# Designing a minibinder for thymocyte nuclear protein 1

How do we hold on to a surface that is comfortable in water? This site on thymocyte nuclear protein 1 scatters a few hydrophobic side chains among amides, hydroxyls and charges, and any polar group we bury needs a partner to replace the water it loses. All structures and binding outcomes here are computed rather than measured.

Here is the target: MNRKRPRSPAGVQYWLMKSEPNKFSIDDLKKCTRSPWDGVRNYAARNNMKLMKVGDCVLFYHSNAKPSGVVGLASVVKTAYPDHTALDPKSEYYDARASKKNPWEMVDVQFEEKFASIVSLEELKKEKKLQAMQLFSQSRLSVQPVEKSEYDHVVSLGRKK

And here is our starting binder: QEATEADFEEFYAFNRQLLINNARRAGLSYEEYGISEEEAREQAREEFERSKEDYLANRDEYKASAAQ

Backbone model:
Amino acid sequence: MNRKRPRSPAGVQYWLMKSEPNKFSIDDLKKCTRSPWDGVRNYAARNNMKLMKVGDCVLFYHSNAKPSGVVGLASVVKTAYPDHTALDPKSEYYDARASKKNPWEMVDVQFEEKFASIVSLEELKKEKKLQAMQLFSQSRLSVQPVEKSEYDHVVSLGRKK
Amino acid sequence: QEATEADFEEFYAFNRQLLINNARRAGLSYEEYGISEEEAREQAREEFERSKEDYLANRDEYKASAAQ
Repeated sequence: MNRKRPRSPAGVQYWLMKSEPNKFSIDDLKKCTRSPWDGVRNYAARNNMKLMKVGDCVLFYHSNAKPSGVVGLASVVKTAYPDHTALDPKSEYYDARASKKNPWEMVDVQFEEKFASIVSLEELKKEKKLQAMQLFSQSRLSVQPVEKSEYDHVVSLGRKK
Repeated sequence: QEATEADFEEFYAFNRQLLINNARRAGLSYEEYGISEEEAREQAREEFERSKEDYLANRDEYKASAAQ
């Protein structure tokens, strides 16, 4: 039998995850320490969450805010599992199409760090090292992979705040 | 403007390239990403039905994003 050998990442993976701060902010995550990341309804973003492993590093991005930007760090603490909010008609994330087969999943994240101030989208755009990030080319992608070098650079920017 | 099956096939091609780019940036081959052709088309169909007016109005943006 010819078993296909997966090419796993050589270690920790790095992600950027978008949240509207009026719905769930870095401060909310800090207060509860650990939270499900529910409500993702885009297949590309859901597919990215299915790749996550415990210990993966997350740039917490505030979207649809003034300003938008990276506000801190989180880590993945539970791998993808069914997102029950898709089945709850009272949820703003309800998806009537999910009643037969729920395709939506969520992960749990843990608070790691809040920067003294936001690394704004405008600041991020000025960084030559970050120009390839999907943050700039994929406005509709709320969960996206980042390169280790990109993650490290954003962290360095945030820690200089 | 009405969406056609040719429009869907173009959308699917761009969406599939996005999956390839996502796998690469996550340090995986497309095979390791683990989505079958059947699953990828099914996901693309559902996304297309949700976003087809936006796609038809912004086709060049989708193409440019896929080229990344």

The binder has 68 residues and meets the target mainly through two helices and their connecting loop. Each trial mutates the best binder so far, which we call the template.

## Trial 1

We begin with L to E at position 19, N to P at position 22 and D to S at position 54, and predicted binding is far worse than the template's. In the template, L19 grazes target N47, N22 rests on target N48 and hydrogen-bonds to Q134, and D54 pairs with target R140. The variant cannot be placed reliably. Proline may disrupt the first helix, but we cannot separate the mutations.

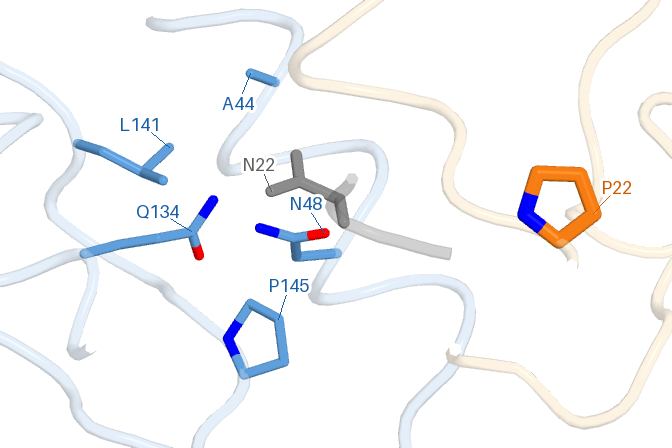
N to P at position 22, overlaid on the template pose near target N48 and Q134, with the old side chain gray, the new orange and the target blue. Throughout, dashed lines are the polar contacts of just the one model drawn; the text follows the consensus of the predictions, so the two can differ.

## Trial 2

For L to W at position 18, N to T at position 22 and L to D at position 28, the computed verdict is strongly unfavorable. Template L18 lies against target A44 and Q138, and L28 against target S8, P9 and L51. No dependable pose emerges. Plausibly, tryptophan crowds its site, threonine cannot reach target Q134, and aspartate suits its nonpolar neighbors poorly.

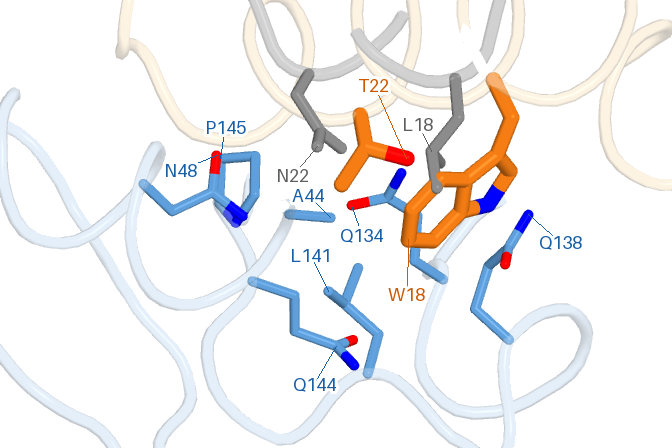
L to W at position 18 and N to T at position 22, overlaid on the template pose near target A44, N48 and Q134.

## Trial 3

Given L to V at position 28 and Y to Q at position 33, we expect binding to fall far short of the template's. Both original residues touch target L51, and binder Y33 also meets target N47 and hydrogen-bonds to N48. Smaller side chains may cover this patch less well, though we have no trustworthy pose to check.

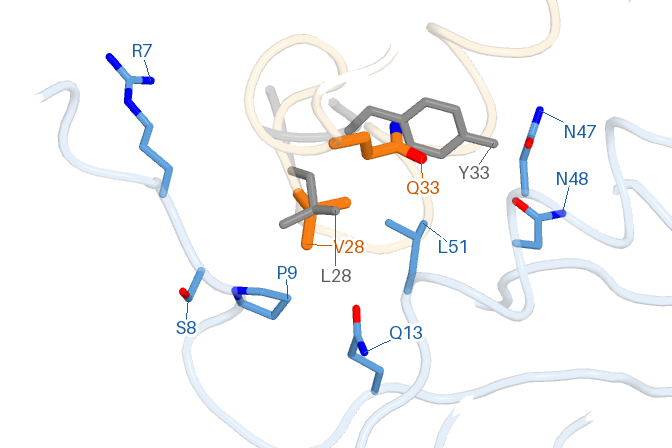
The mutations at positions 28 and 33, overlaid on the template pose near target N47, N48 and L51.

## Trial 4

With R to Y at position 25, I to V at position 35 and Q to R at position 68, the binder is predicted to rank below the template. Template R25 hydrogen-bonds to the backbone of target P145 and forms a salt bridge with E150, which tyrosine cannot reproduce. Binder I35 and Q68 touch target N47 and S137, respectively. The variant's placement is uncertain.

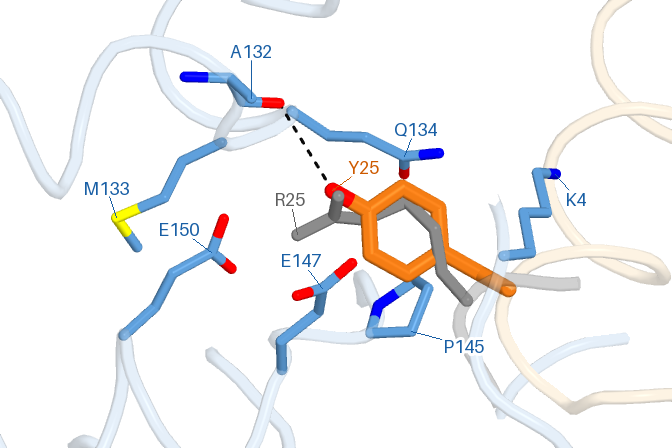
R to Y at position 25, near target Q134, P145 and E150.

## Trial 5

If we introduce A to E at position 13, L to V at position 28 and Y to Q at position 33, the modelled complex becomes more stable. Binder V28 and Q33 keep contact with target L51 but give up their other partners. Notice that only E13 distinguishes this variant from trial 3, yet it has no persistent target contact, so the contacts do not explain the reversal. All three mutations enter the template.

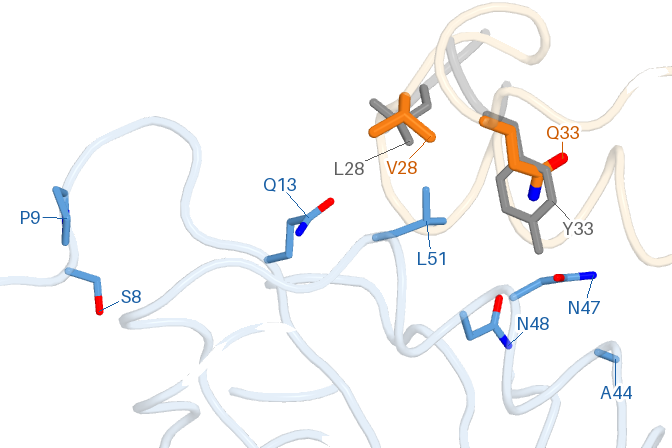
The mutations at positions 28 and 33, near target N48 and L51.

## Trial 6

After F to L at position 14 and A to L at position 40, predicted binding is much worse than the template's. Neither position steadily touches the target, before or after. Although some packing appears elsewhere, binder R25 loses target Q134, P145 and E150, suggesting an indirect effect through the binder's shape.

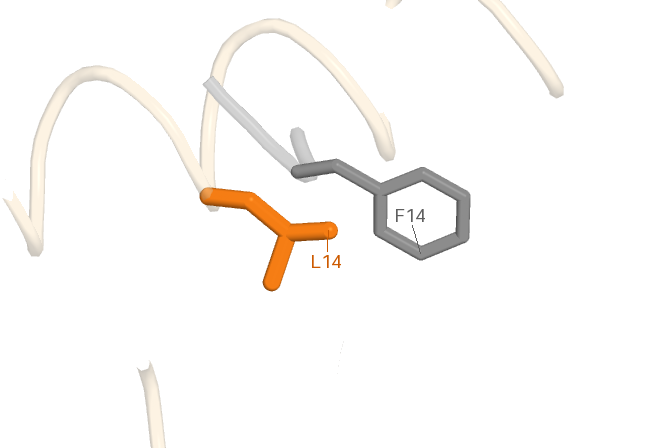
F to L at position 14, with no target residue close enough to draw.

## Trial 7

For R to G at position 24, R to H at position 50 and E to D at position 61, the prediction is strongly unfavorable. Template R24 skims target E147, R50 sits near the like-charged target R97, and E61 pairs with target R140. Without a reliable pose, we can only suspect that glycine loosens the helix and aspartate lacks reach.

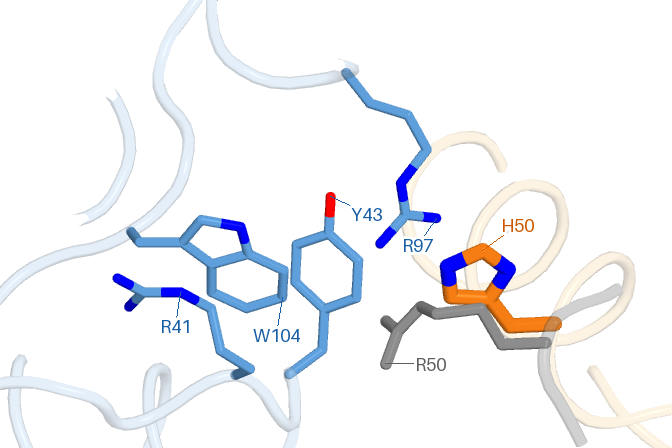
R to H at position 50, near target R41, R97 and W104.

## Trial 8

Given F to L at position 14 and N to F at position 15, we expect the variant to surpass the template. Position 14 still has no steady partner, but binder F15, unlike the asparagine, packs against target Y43. Binder Y62 also gains a hydrogen bond to target R140. Aromatic packing is an attractive explanation, although F15 is never tested alone. We carry both mutations forward.

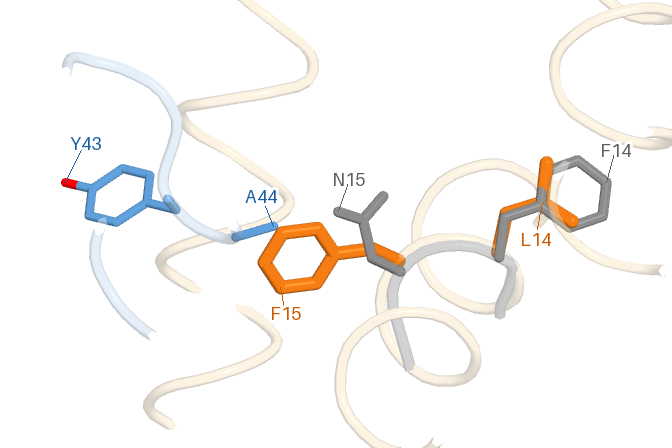
The mutations at positions 14 and 15, with target Y43 and A44.

## Trial 9

With E to A at position 46 and E to A at position 61, the predicted rank drops far below the template's. Binder E46 hydrogen-bonds to target Y43, while E61 engages target S139 and R140. A methyl group can supply none of these polar interactions, which may be why no convincing pose is found.

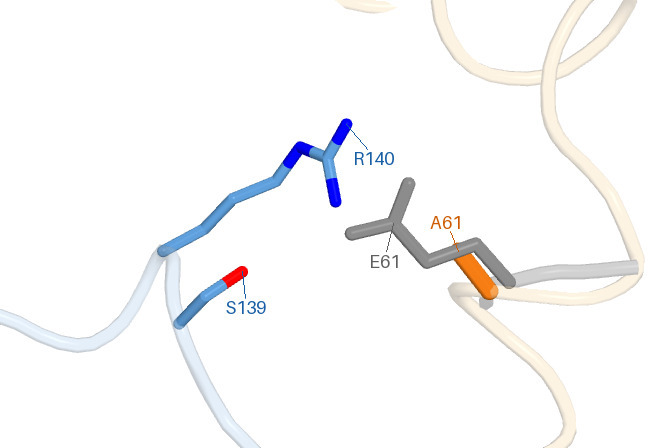
E to A at position 61, overlaid on the template pose near target S139 and R140.

## Trial 10

If we make R to G at position 50, D to I at position 54 and E to N at position 61, the modelled complex is far less stable. Position 50 loses its salt bridge to target D95, and positions 54 and 61 lose theirs to target R140. Leaving that arginine without its acidic partners probably contributes.

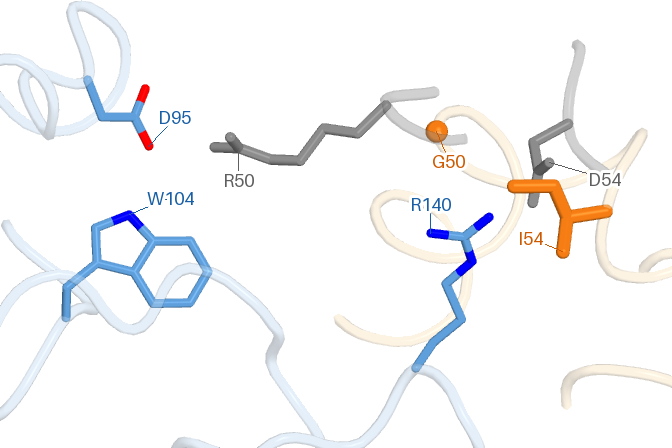
The mutations at positions 50 and 54, near target D95, W104 and R140.

## Trial 11

After V to R at position 28, A to L at position 40 and S to A at position 65, computed binding is far worse. Binder R28 hydrogen-bonds to the backbone of target L51 but approaches the positive target K53. Binder A65 forfeits hydrogen bonds to target S137 and Q138, L40 finds no steady partner, and R25 loses bonds to target P145 and E147. These losses apparently outweigh the gains.

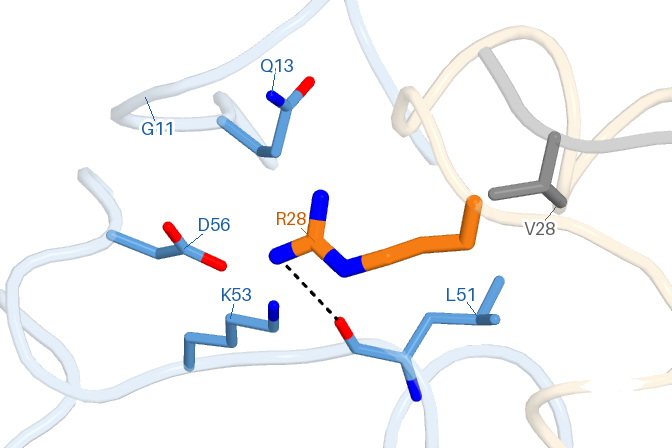
V to R at position 28, near target L51 and K53.

## Trial 12

For N to A at position 22, A to V at position 26 and E to D at position 49, the computed call is strongly unfavorable. Template A26 and E49 only brush the target, so removing the amide that bonds to target Q134 is our natural suspect. No reliable pose is available to confirm it.

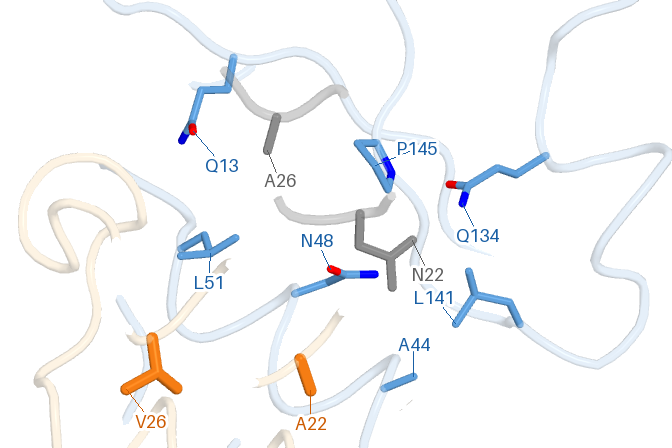
The mutations at positions 22 and 26, overlaid on the template pose near target N48, L51 and Q134.

## Trial 13

Given Q to E at position 43, D to H at position 54 and E to D at position 61, we expect binding to trail the template's badly. Binder E43 trades a hydrogen bond to target N47 for a salt bridge to R46. Binder H54 bonds to target S139, but both salt bridges to target R140 disappear and the binder shifts. Keeping the charge at position 61 seems insufficient here.

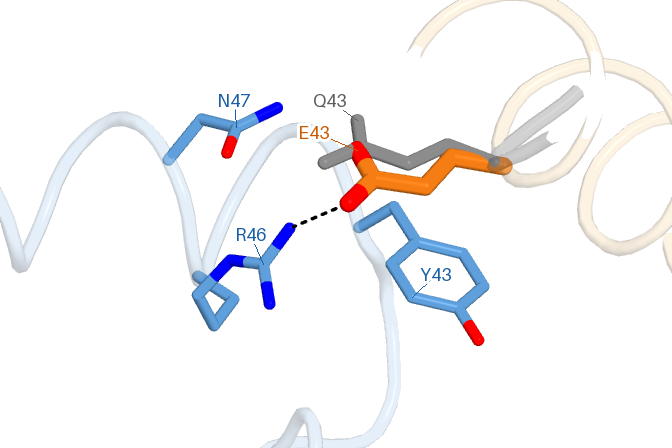
Q to E at position 43, near target Y43, R46 and N47.

## Trial 14

With A to Q at position 26, S to D at position 29 and Q to E at position 43, the binder is predicted to rank far lower. Its Q26 reaches target R7, Q13 and W15, E43 pairs with target R46, and D29 makes no lasting contact. Meanwhile, binder L18 loses target A44, and R25 its bond to target P145. The new contacts may come at the old ones' expense.

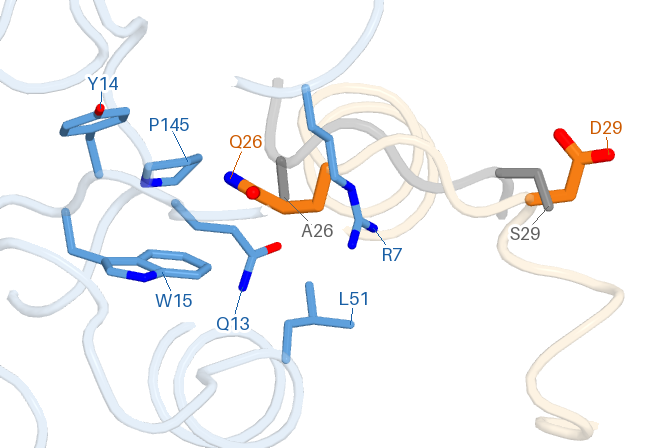
The mutations at positions 26 and 29, with target R7, Q13 and W15.

## Trial 15

If we introduce Y to L at position 12, V to R at position 28 and A to L at position 40, the modelled complex is less stable. Neither leucine steadily contacts the target. Binder R28 again bonds to the backbone of target L51, while R25 loses bonds to target P145 and E147. Trials 6 and 11 also combine L40 with a disturbed R25, a suggestive pattern but no proof.

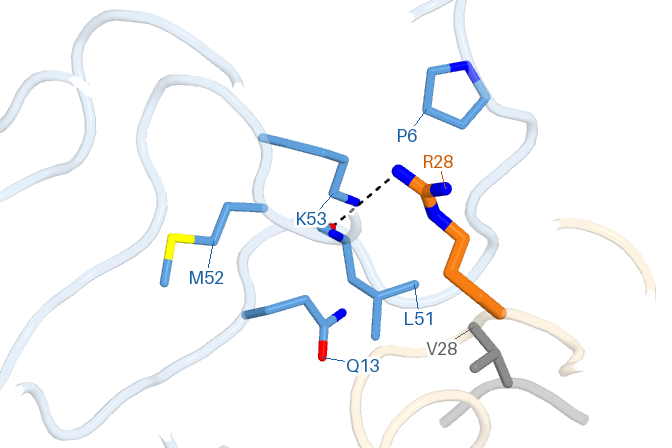
V to R at position 28, near target L51, M52 and K53.

## Trial 16

After N to Q at position 22, A to N at position 26 and Q to E at position 43, predicted binding is far worse. Glutamine preserves the amide of binder N22, but its extra length may spoil the fit against target N48 and Q134. With no credible pose, the other mutations remain suspects too.

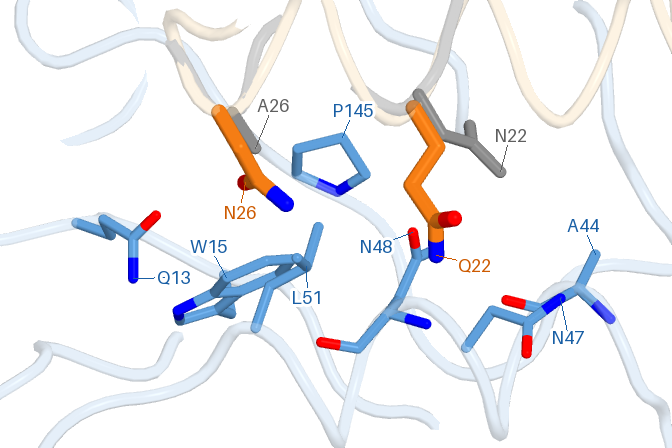
The mutations at positions 22 and 26, overlaid on the template pose near target W15, N48 and L51.

## Trial 17

For A to F at position 26, E to D at position 47 and E to D at position 61, the prediction is strongly unfavorable. Binder F26 packs against target Q13, W15, L51 and P145, but the binder moves, and its L18, N22 and R25 each lose packing. Binder D47 misses the backbone of target Y43, and D61 misses target S139 and R140. Added bulk and shortened reach may both contribute.

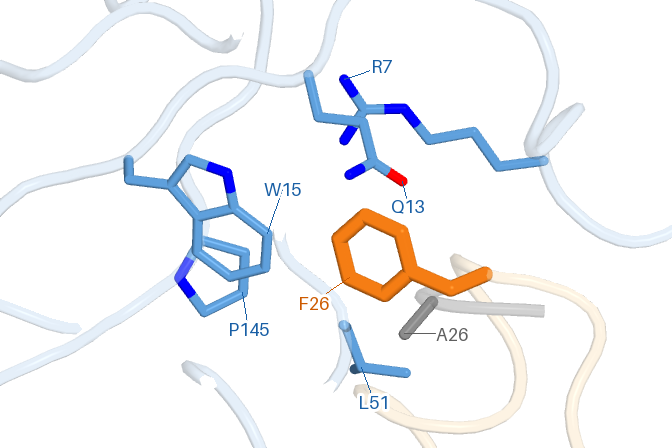
A to F at position 26 near target Q13, W15, L51 and P145, with the template overlaid on the new pose.

## What this target wants

The best design comes from trial 8 and is predicted to bind far better than the start, with a confidently modelled interface. It carries E13, L14, F15, V28 and Q33.

Here is its sequence: QEATEADFEEFYELFRQLLINNARRAGVSYEEQGISEEEAREQAREEFERSKEDYLANRDEYKASAAQ

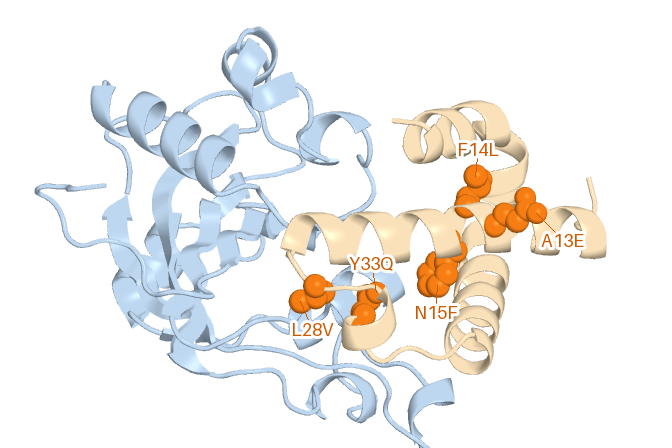
The final complex, with the target pale blue, the binder pale orange and the mutated side chains as orange spheres.

On the binder's first helix, the predictions favor an aromatic ring at position 15 against target Y43, leucine at 18 against target A44, a short amide at 22 for target Q134, and arginine at 25 for target P145, E147 and E150. In the loop, V28 and Q33 cover target L51, but are favored only alongside binder E13.

On the second helix, they favor glutamine at 43 and glutamates at 46 and 47 around target Y43, arginine at 50 for target D95, and serine at 65 for target S137. Target R140 is best served by aspartate at 54 and the longer glutamate at 61.

Because the mutations come in groups, these individual preferences remain inferences. Still, the predictions argue against enlarging positions 26 and 40, shortening or neutralizing the interface acids, and adding contacts at the edge that cost binder L18 and R25 their partners.